# Designing a minibinder against a DUF3168 domain-containing protein

Our target is a DUF3168 domain-containing protein from an Oscillospiraceae bacterium.

Target sequence: MTVLELKALLLECCQNVYHKEAYKQDSEYIVWSESGTYPLFHADNVRAEEAQVIAVDLLTKEEFSEIPALIKQKFAENEIVYRGPDIIYHQEIDYTQYAYTLELI

Starting binder: NKRREELREAFRKAIRRVLFAFRQYEHEPGGKEKAYEKAREVADEMREKEKLDDATYAAVLRNLEAILKRAMQ

The predicted pose of the binder on its target:
Amino acid sequence: MTVLELKALLLECCQNVYHKEAYKQDSEYIVWSESGTYPLFHADNVRAEEAQVIAVDLLTKEEFSEIPALIKQKFAENEIVYRGPDIIYHQEIDYTQYAYTLELI
Amino acid sequence: NKRREELREAFRKAIRRVLFAFRQYEHEPGGKEKAYEKAREVADEMREKEKLDDATYAAVLRNLEAILKRAMQ
């Protein structure tokens, strides 16, 4: 899966999807960014294939957001390898963060 | 070469299936054993679907196990 395909998938979960940083203060939004790569395997004994690591963060003011359940469903349907969500409440800005770490393979 | 590219994509899918399953149960008792069982199942399915010879199947299984072992560290 490419990052463009990932962006399209995230847009199915939330209308407000940003790369690297959000430009607007929506009640719910997703920010995704490239975190790095790691070697996966050697293809044809020439070079290791790499997994791309992507951070995906949902920021929401909704106490009972439906978006995390939809993210889980979409990631499972597309066999996206991920960890999370790690859930963090930011009292200063009154957002709850659902943090996912994806491995695009 | 089209065949080579198809096998790479099949192997990438195999890796995704194994790691996805492991990430769902890695913290459960017996999760490591379940992950190796899943790797065997996925390799067997790939052998059937892609008509792998014995050497290629063995390499696929070994690579899935190695990737899984690294993920467990």

Every structure here is predicted, and every binding outcome is inferred from those models rather than measured.

## Helix 3 and the middle of helix 1

We begin with Glu26→Leu and Ile67→Leu, and the prediction is that the binder may well bind less avidly. Glu26, in a binder loop, only grazes target Arg83, while Ile67 on helix 3 rests against target Leu40. Neither leucine finds a steady partner, and the pose shifts, taking binder Phe11 and Ile15 off target Phe41. We can't separate the swaps, and we keep the starting design.

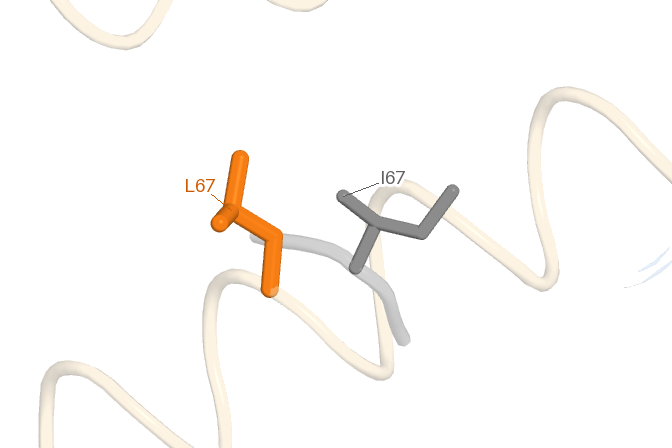
Ile67→Leu, with the old binder laid onto the new pose, the old side chain gray and the new one orange; target residues, blue in close-ups, are too distant to appear. The close-ups each come from a single predicted structure, whose polar contacts are dashed; the discussion ignores those that don't recur across predictions.

With Arg16→Tyr, predicted engagement of the target wanes sharply. On helix 1, Arg16 lies against target Ile105 and hydrogen-bonds to its backbone. A rigid ring may be unable to imitate that flexible reach, but the variant can't be placed reliably, so we have no new contacts to inspect. Arginine stays.

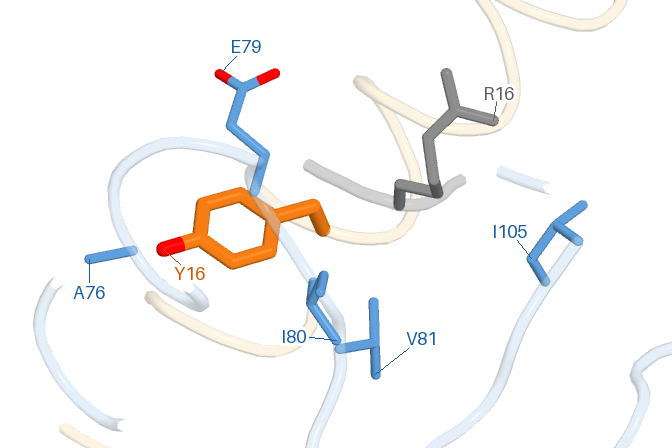
Arg16→Tyr, with target Glu79, Val81 and Ile105.

Relative to the running best, Lys13→Arg with Asn63→Gln probably binds better, according to the models. Binder position 13 goes from brushing target Glu79 to forming a salt bridge, perhaps helped by arginine's broad charged tip. Position 63 still only skims target Phe41. The bridge is a tempting explanation, though neither swap is tested alone. We carry both forward.

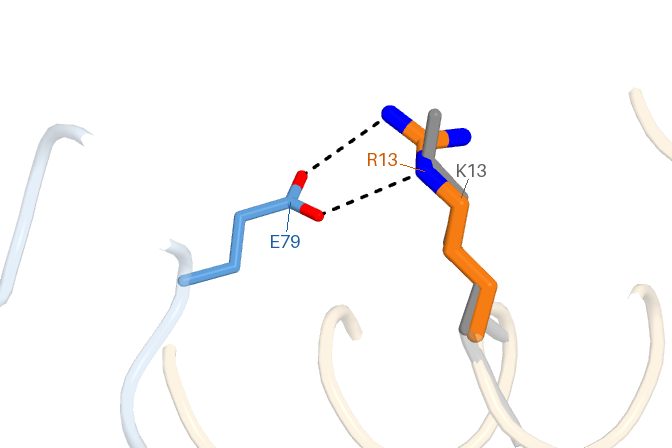
Lys13→Arg, with target Glu79.

## The two ends of helix 1

Arg8→Gly is expected to weaken binding. In the running best, Arg8 lies against target Ala43 and pairs with target Asp44. Glycine has no side chain to do either, and binder Arg12 also loses its bridge to target Glu49. Glycine may loosen the helix as well, and we leave it behind.

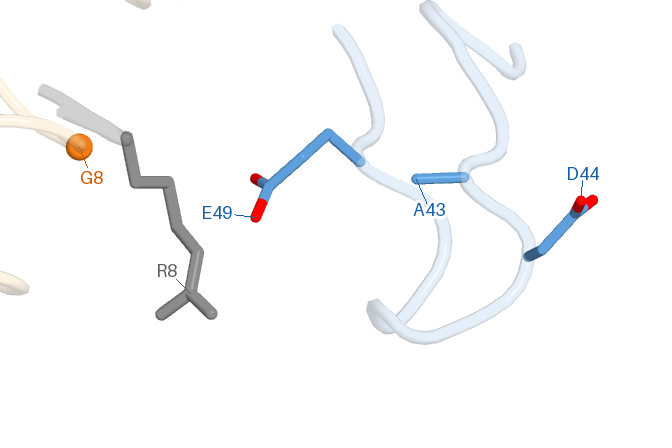
Arg8→Gly, with target Ala43, Asp44 and Glu49.

My guess from the models is that Arg23→Tyr strengthens binding. The binder's arginine bridges to target Glu103, but it also holds a positive charge close to target Arg83. Tyrosine removes that likely repulsion, hydrogen-bonds to Glu103, and settles against target Val81, Tyr82 and Arg83. Notice that Arg83 now forms a salt bridge with binder Glu26 and a hydrogen bond with the backbone of binder Ala71. Tyr23 joins the running best.

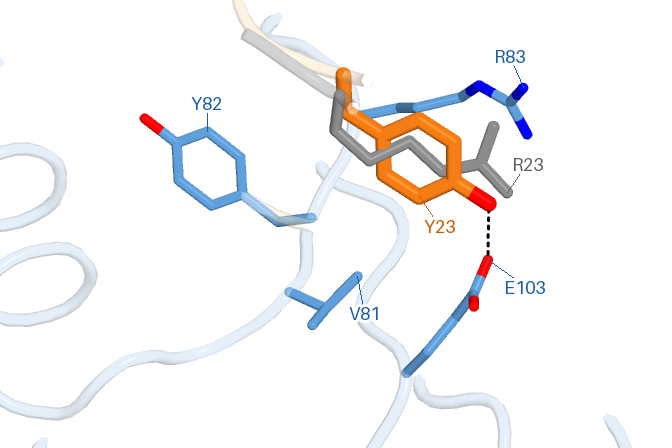
Arg23→Tyr, with target Val81, Tyr82, Arg83 and Glu103.

## The phenylalanines of helix 1

With Phe11→Tyr and Ile67→Leu, the modelled binder may well hold the target less avidly. Tyr11 keeps phenylalanine's contact with target Phe41 and adds a hydrogen bond to its backbone, while position 67 loses a faint touch on target Leu40. Farther along, binder Arg13, Phe20 and Tyr23 each give up a contact, which may outweigh the new bond. We keep neither swap.

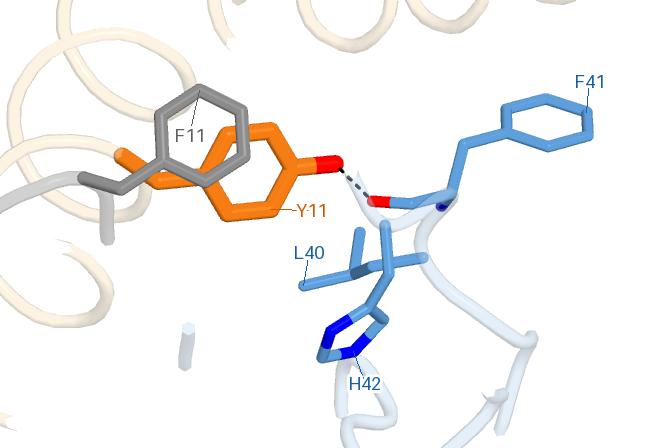
Phe11→Tyr, with target Leu40, Phe41 and His42.

Engagement by the Phe11→Asp variant is predicted to fall steeply. Aspartate hydrogen-bonds to target His42 and the backbone of Ala43, but the packing against target Phe41 disappears. The pose shifts, and binder Phe20 leaves target Ala76 and Tyr82. I infer that these polar contacts are a poor substitute for the ring, which we retain.

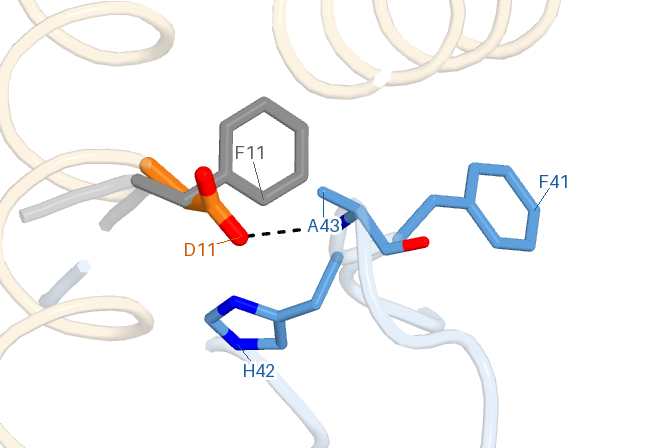
Phe11→Asp, with target Phe41, His42 and Ala43.

Against the running best, Phe20→Tyr with Gln63→Ile is predicted to bind far worse. Locally, little looks amiss: Tyr20 keeps target Ala76 and Tyr82 and adds Ile80, while position 63 trades glancing contacts for packing against target Leu40. But the pose moves, and binder Arg13, Arg70 and Ala71 lose polar links to the target. Either swap could be responsible, and both are dropped.

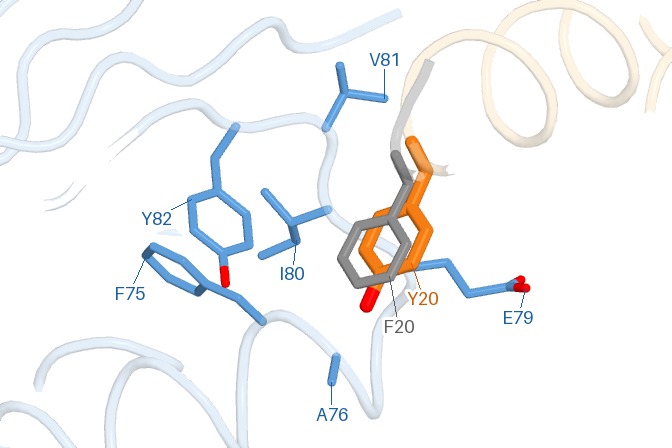
Phe20→Tyr, with target Ala76, Ile80 and Tyr82.

## The charged edges

Arg8→Lys with Lys38→Leu is expected to improve binding. By now binder Arg8 merely rests against target Glu49, and lysine keeps that contact while adding a salt bridge. Position 38, on helix 2, has no steady target contact before or after, so any contribution is presumably indirect. Binder Arg70 gains a bridge to target Glu103 as binder Arg13 loses its own. The pair goes forward together.

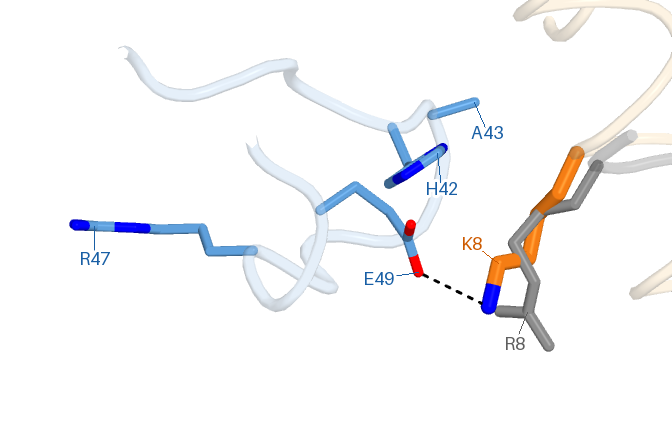
Arg8→Lys, with target His42, Ala43, Arg47 and Glu49.

My reading of the prediction is that Arg4→Leu leaves binding about unchanged. Arg4, near the start of helix 1, has no lasting partner in the running best, and leucine only brushes target Ala43. Little seems to be at stake here, so Arg4 remains.

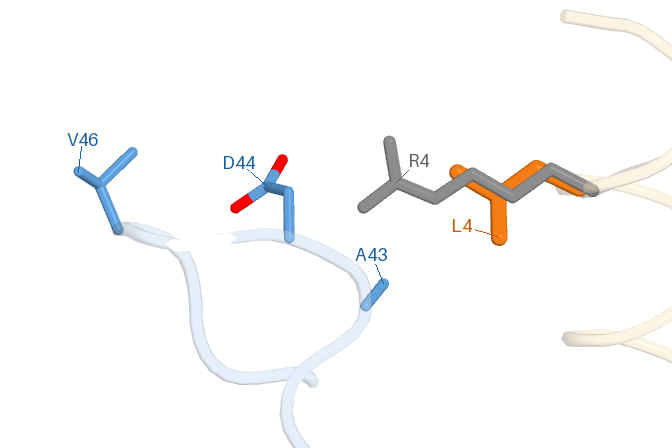
Arg4→Leu, with target Ala43, Asp44 and Val46.

With Glu26→Asp and Gln63→Val, the models suggest the binder may well bind much as before. The shorter aspartate loses the bridge to target Arg83, while valine makes firmer contact with target Phe41 than glutamine does. Binder Gln24 also picks up hydrogen bonds to target Tyr82. Gains and losses may cancel, and the running best stands.

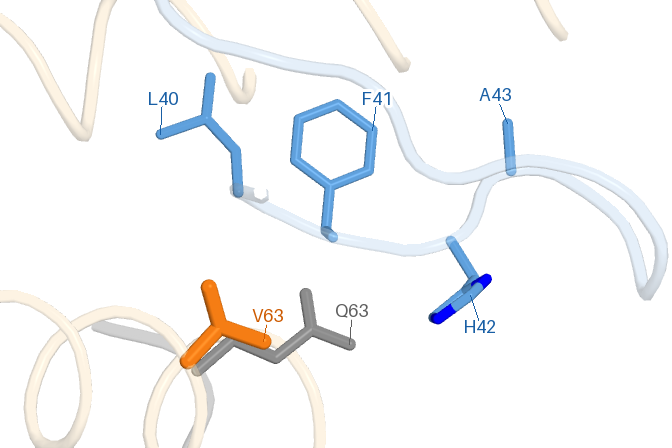
Gln63→Val, with target Leu40, Phe41, His42 and Ala43.

## The patches around target Phe41 and Val81

For Phe11→Ile with Arg16→Lys, computed engagement wanes. Isoleucine still meets target Phe41, though without an aromatic face. Lysine preserves arginine's contacts with target Val81 and Ile105, including the backbone hydrogen bond, but lacks its salt bridge to target Glu79. Either loss could matter, and neither swap stays.

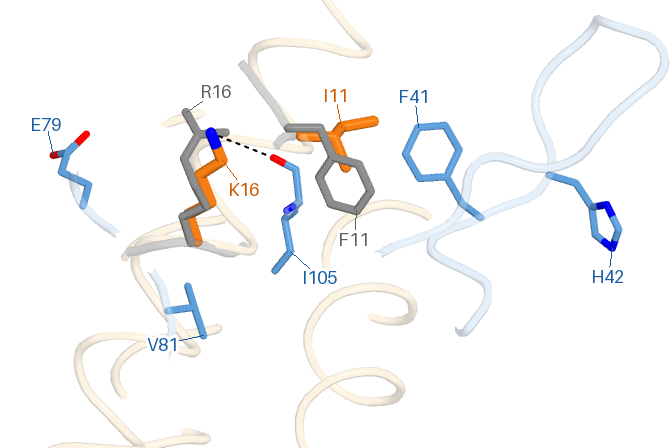
Arg16→Lys and Phe11→Ile, with target Phe41, Glu79, Val81 and Ile105.

Relative to the running best, Tyr23→Trp probably binds far worse, going by the prediction. Tryptophan touches the same target residues but loses the hydrogen bond to Glu103, and binder Ile15, Phe20 and Ala71 each lose a contact too. I suspect the bulkier ring disturbs the fit while sacrificing a useful hydroxyl. We stay with tyrosine.

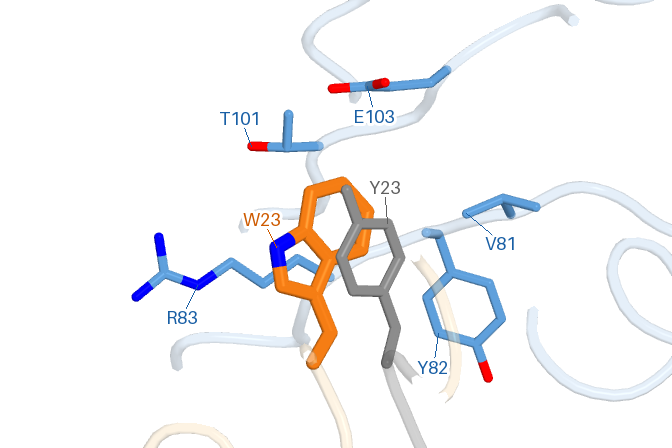
Tyr23→Trp, with target Val81, Tyr82, Arg83 and Glu103.

Leu19→Phe with Ile67→Met is expected to weaken binding greatly. On helix 1, Phe19 sits against target Val81 as leucine does, and Met67 firms up a marginal contact with target Leu40. Yet binder Arg70 and Ala71 lose their links to target Glu103 and Arg83, respectively. Added bulk may be nudging helix 3, and we set the pair aside.

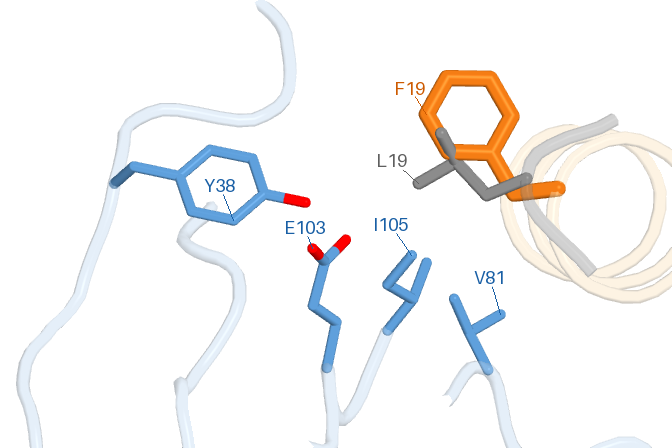
Leu19→Phe, with target Tyr38, Val81, Glu103 and Ile105.

My guess, given the models, is that Phe11→Trp with Ala59→Met weakens binding. Tryptophan keeps the packing against target Phe41 and adds a hydrogen bond to its backbone. Position 59 on helix 3, previously unengaged, reaches target Ala43. These contacts don't explain the decline, and neither swap is kept.

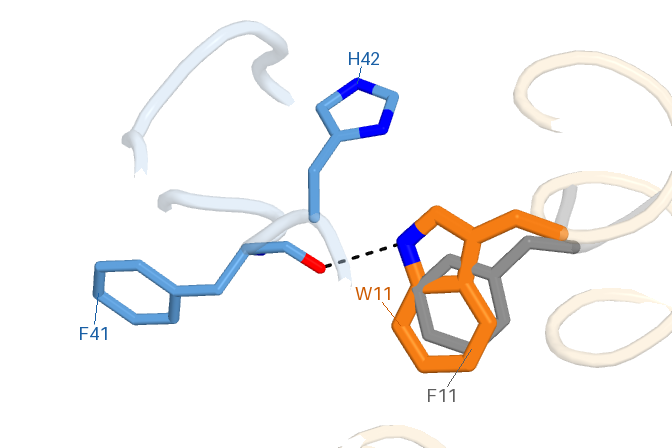
Phe11→Trp, with target Phe41 and His42.

With Tyr23→Lys and Gln63→Leu, the binder may well bind far less avidly, the prediction tells us. Lysine still touches target Val81, but loses tyrosine's other packing and its hydrogen bond, and brings positive charge back beside target Arg83. Position 63 loses its light contact with target Phe41 and His42. Repulsion is plausible, though the swaps aren't separated. Both are discarded.

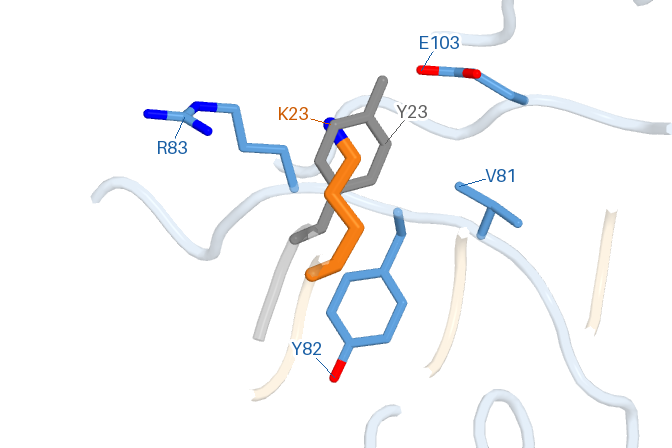
Tyr23→Lys, with target Val81, Tyr82, Arg83 and Glu103.

## The whole interface

The best design overall carries Arg8→Lys, Lys13→Arg, Arg23→Tyr, Lys38→Leu and Asn63→Gln. It is predicted to bind far better than the start, through a confidently modelled interface.

Final binder: NKRREELKEAFRRAIRRVLFAFYQYEHEPGGKEKAYELAREVADEMREKEKLDDATYAAVLRQLEAILKRAMQ

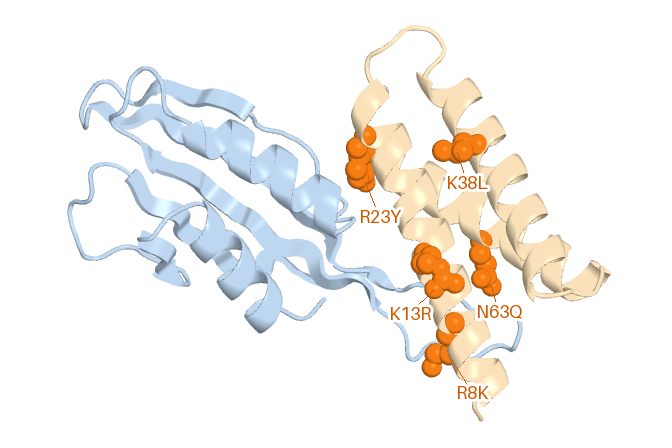
The final complex, with the target pale blue, the binder pale orange and the side chains that differ from the start as orange spheres.

So what does this target want? The predictions favor a hydrophobic stripe along helix 1: Phe11 against target Phe41, Ile15 against target Leu40 and Ile105, Leu19 against target Val81, and Phe20 against target Ala76 and Tyr82. The clearest gain is binder Tyr23, whose neutral ring lies beside target Arg83 and hydrogen-bonds to target Glu103.

Around that stripe, they favor complementary charges. Binder Lys8 and Arg12 face target Glu49, binder Arg16 reaches target Glu79 and the Ile105 backbone, and binder Arg70 meets target Glu103. The bridge from binder Glu26 looks more negotiable.

On the binder, they argue against glycine at 8, aspartate at 11, tyrosine at 16, and tryptophan or positive charge at 23. Paired swaps also suggest caution about other replacements for Phe11 and larger side chains at 19 and 20, even when a new local contact appears.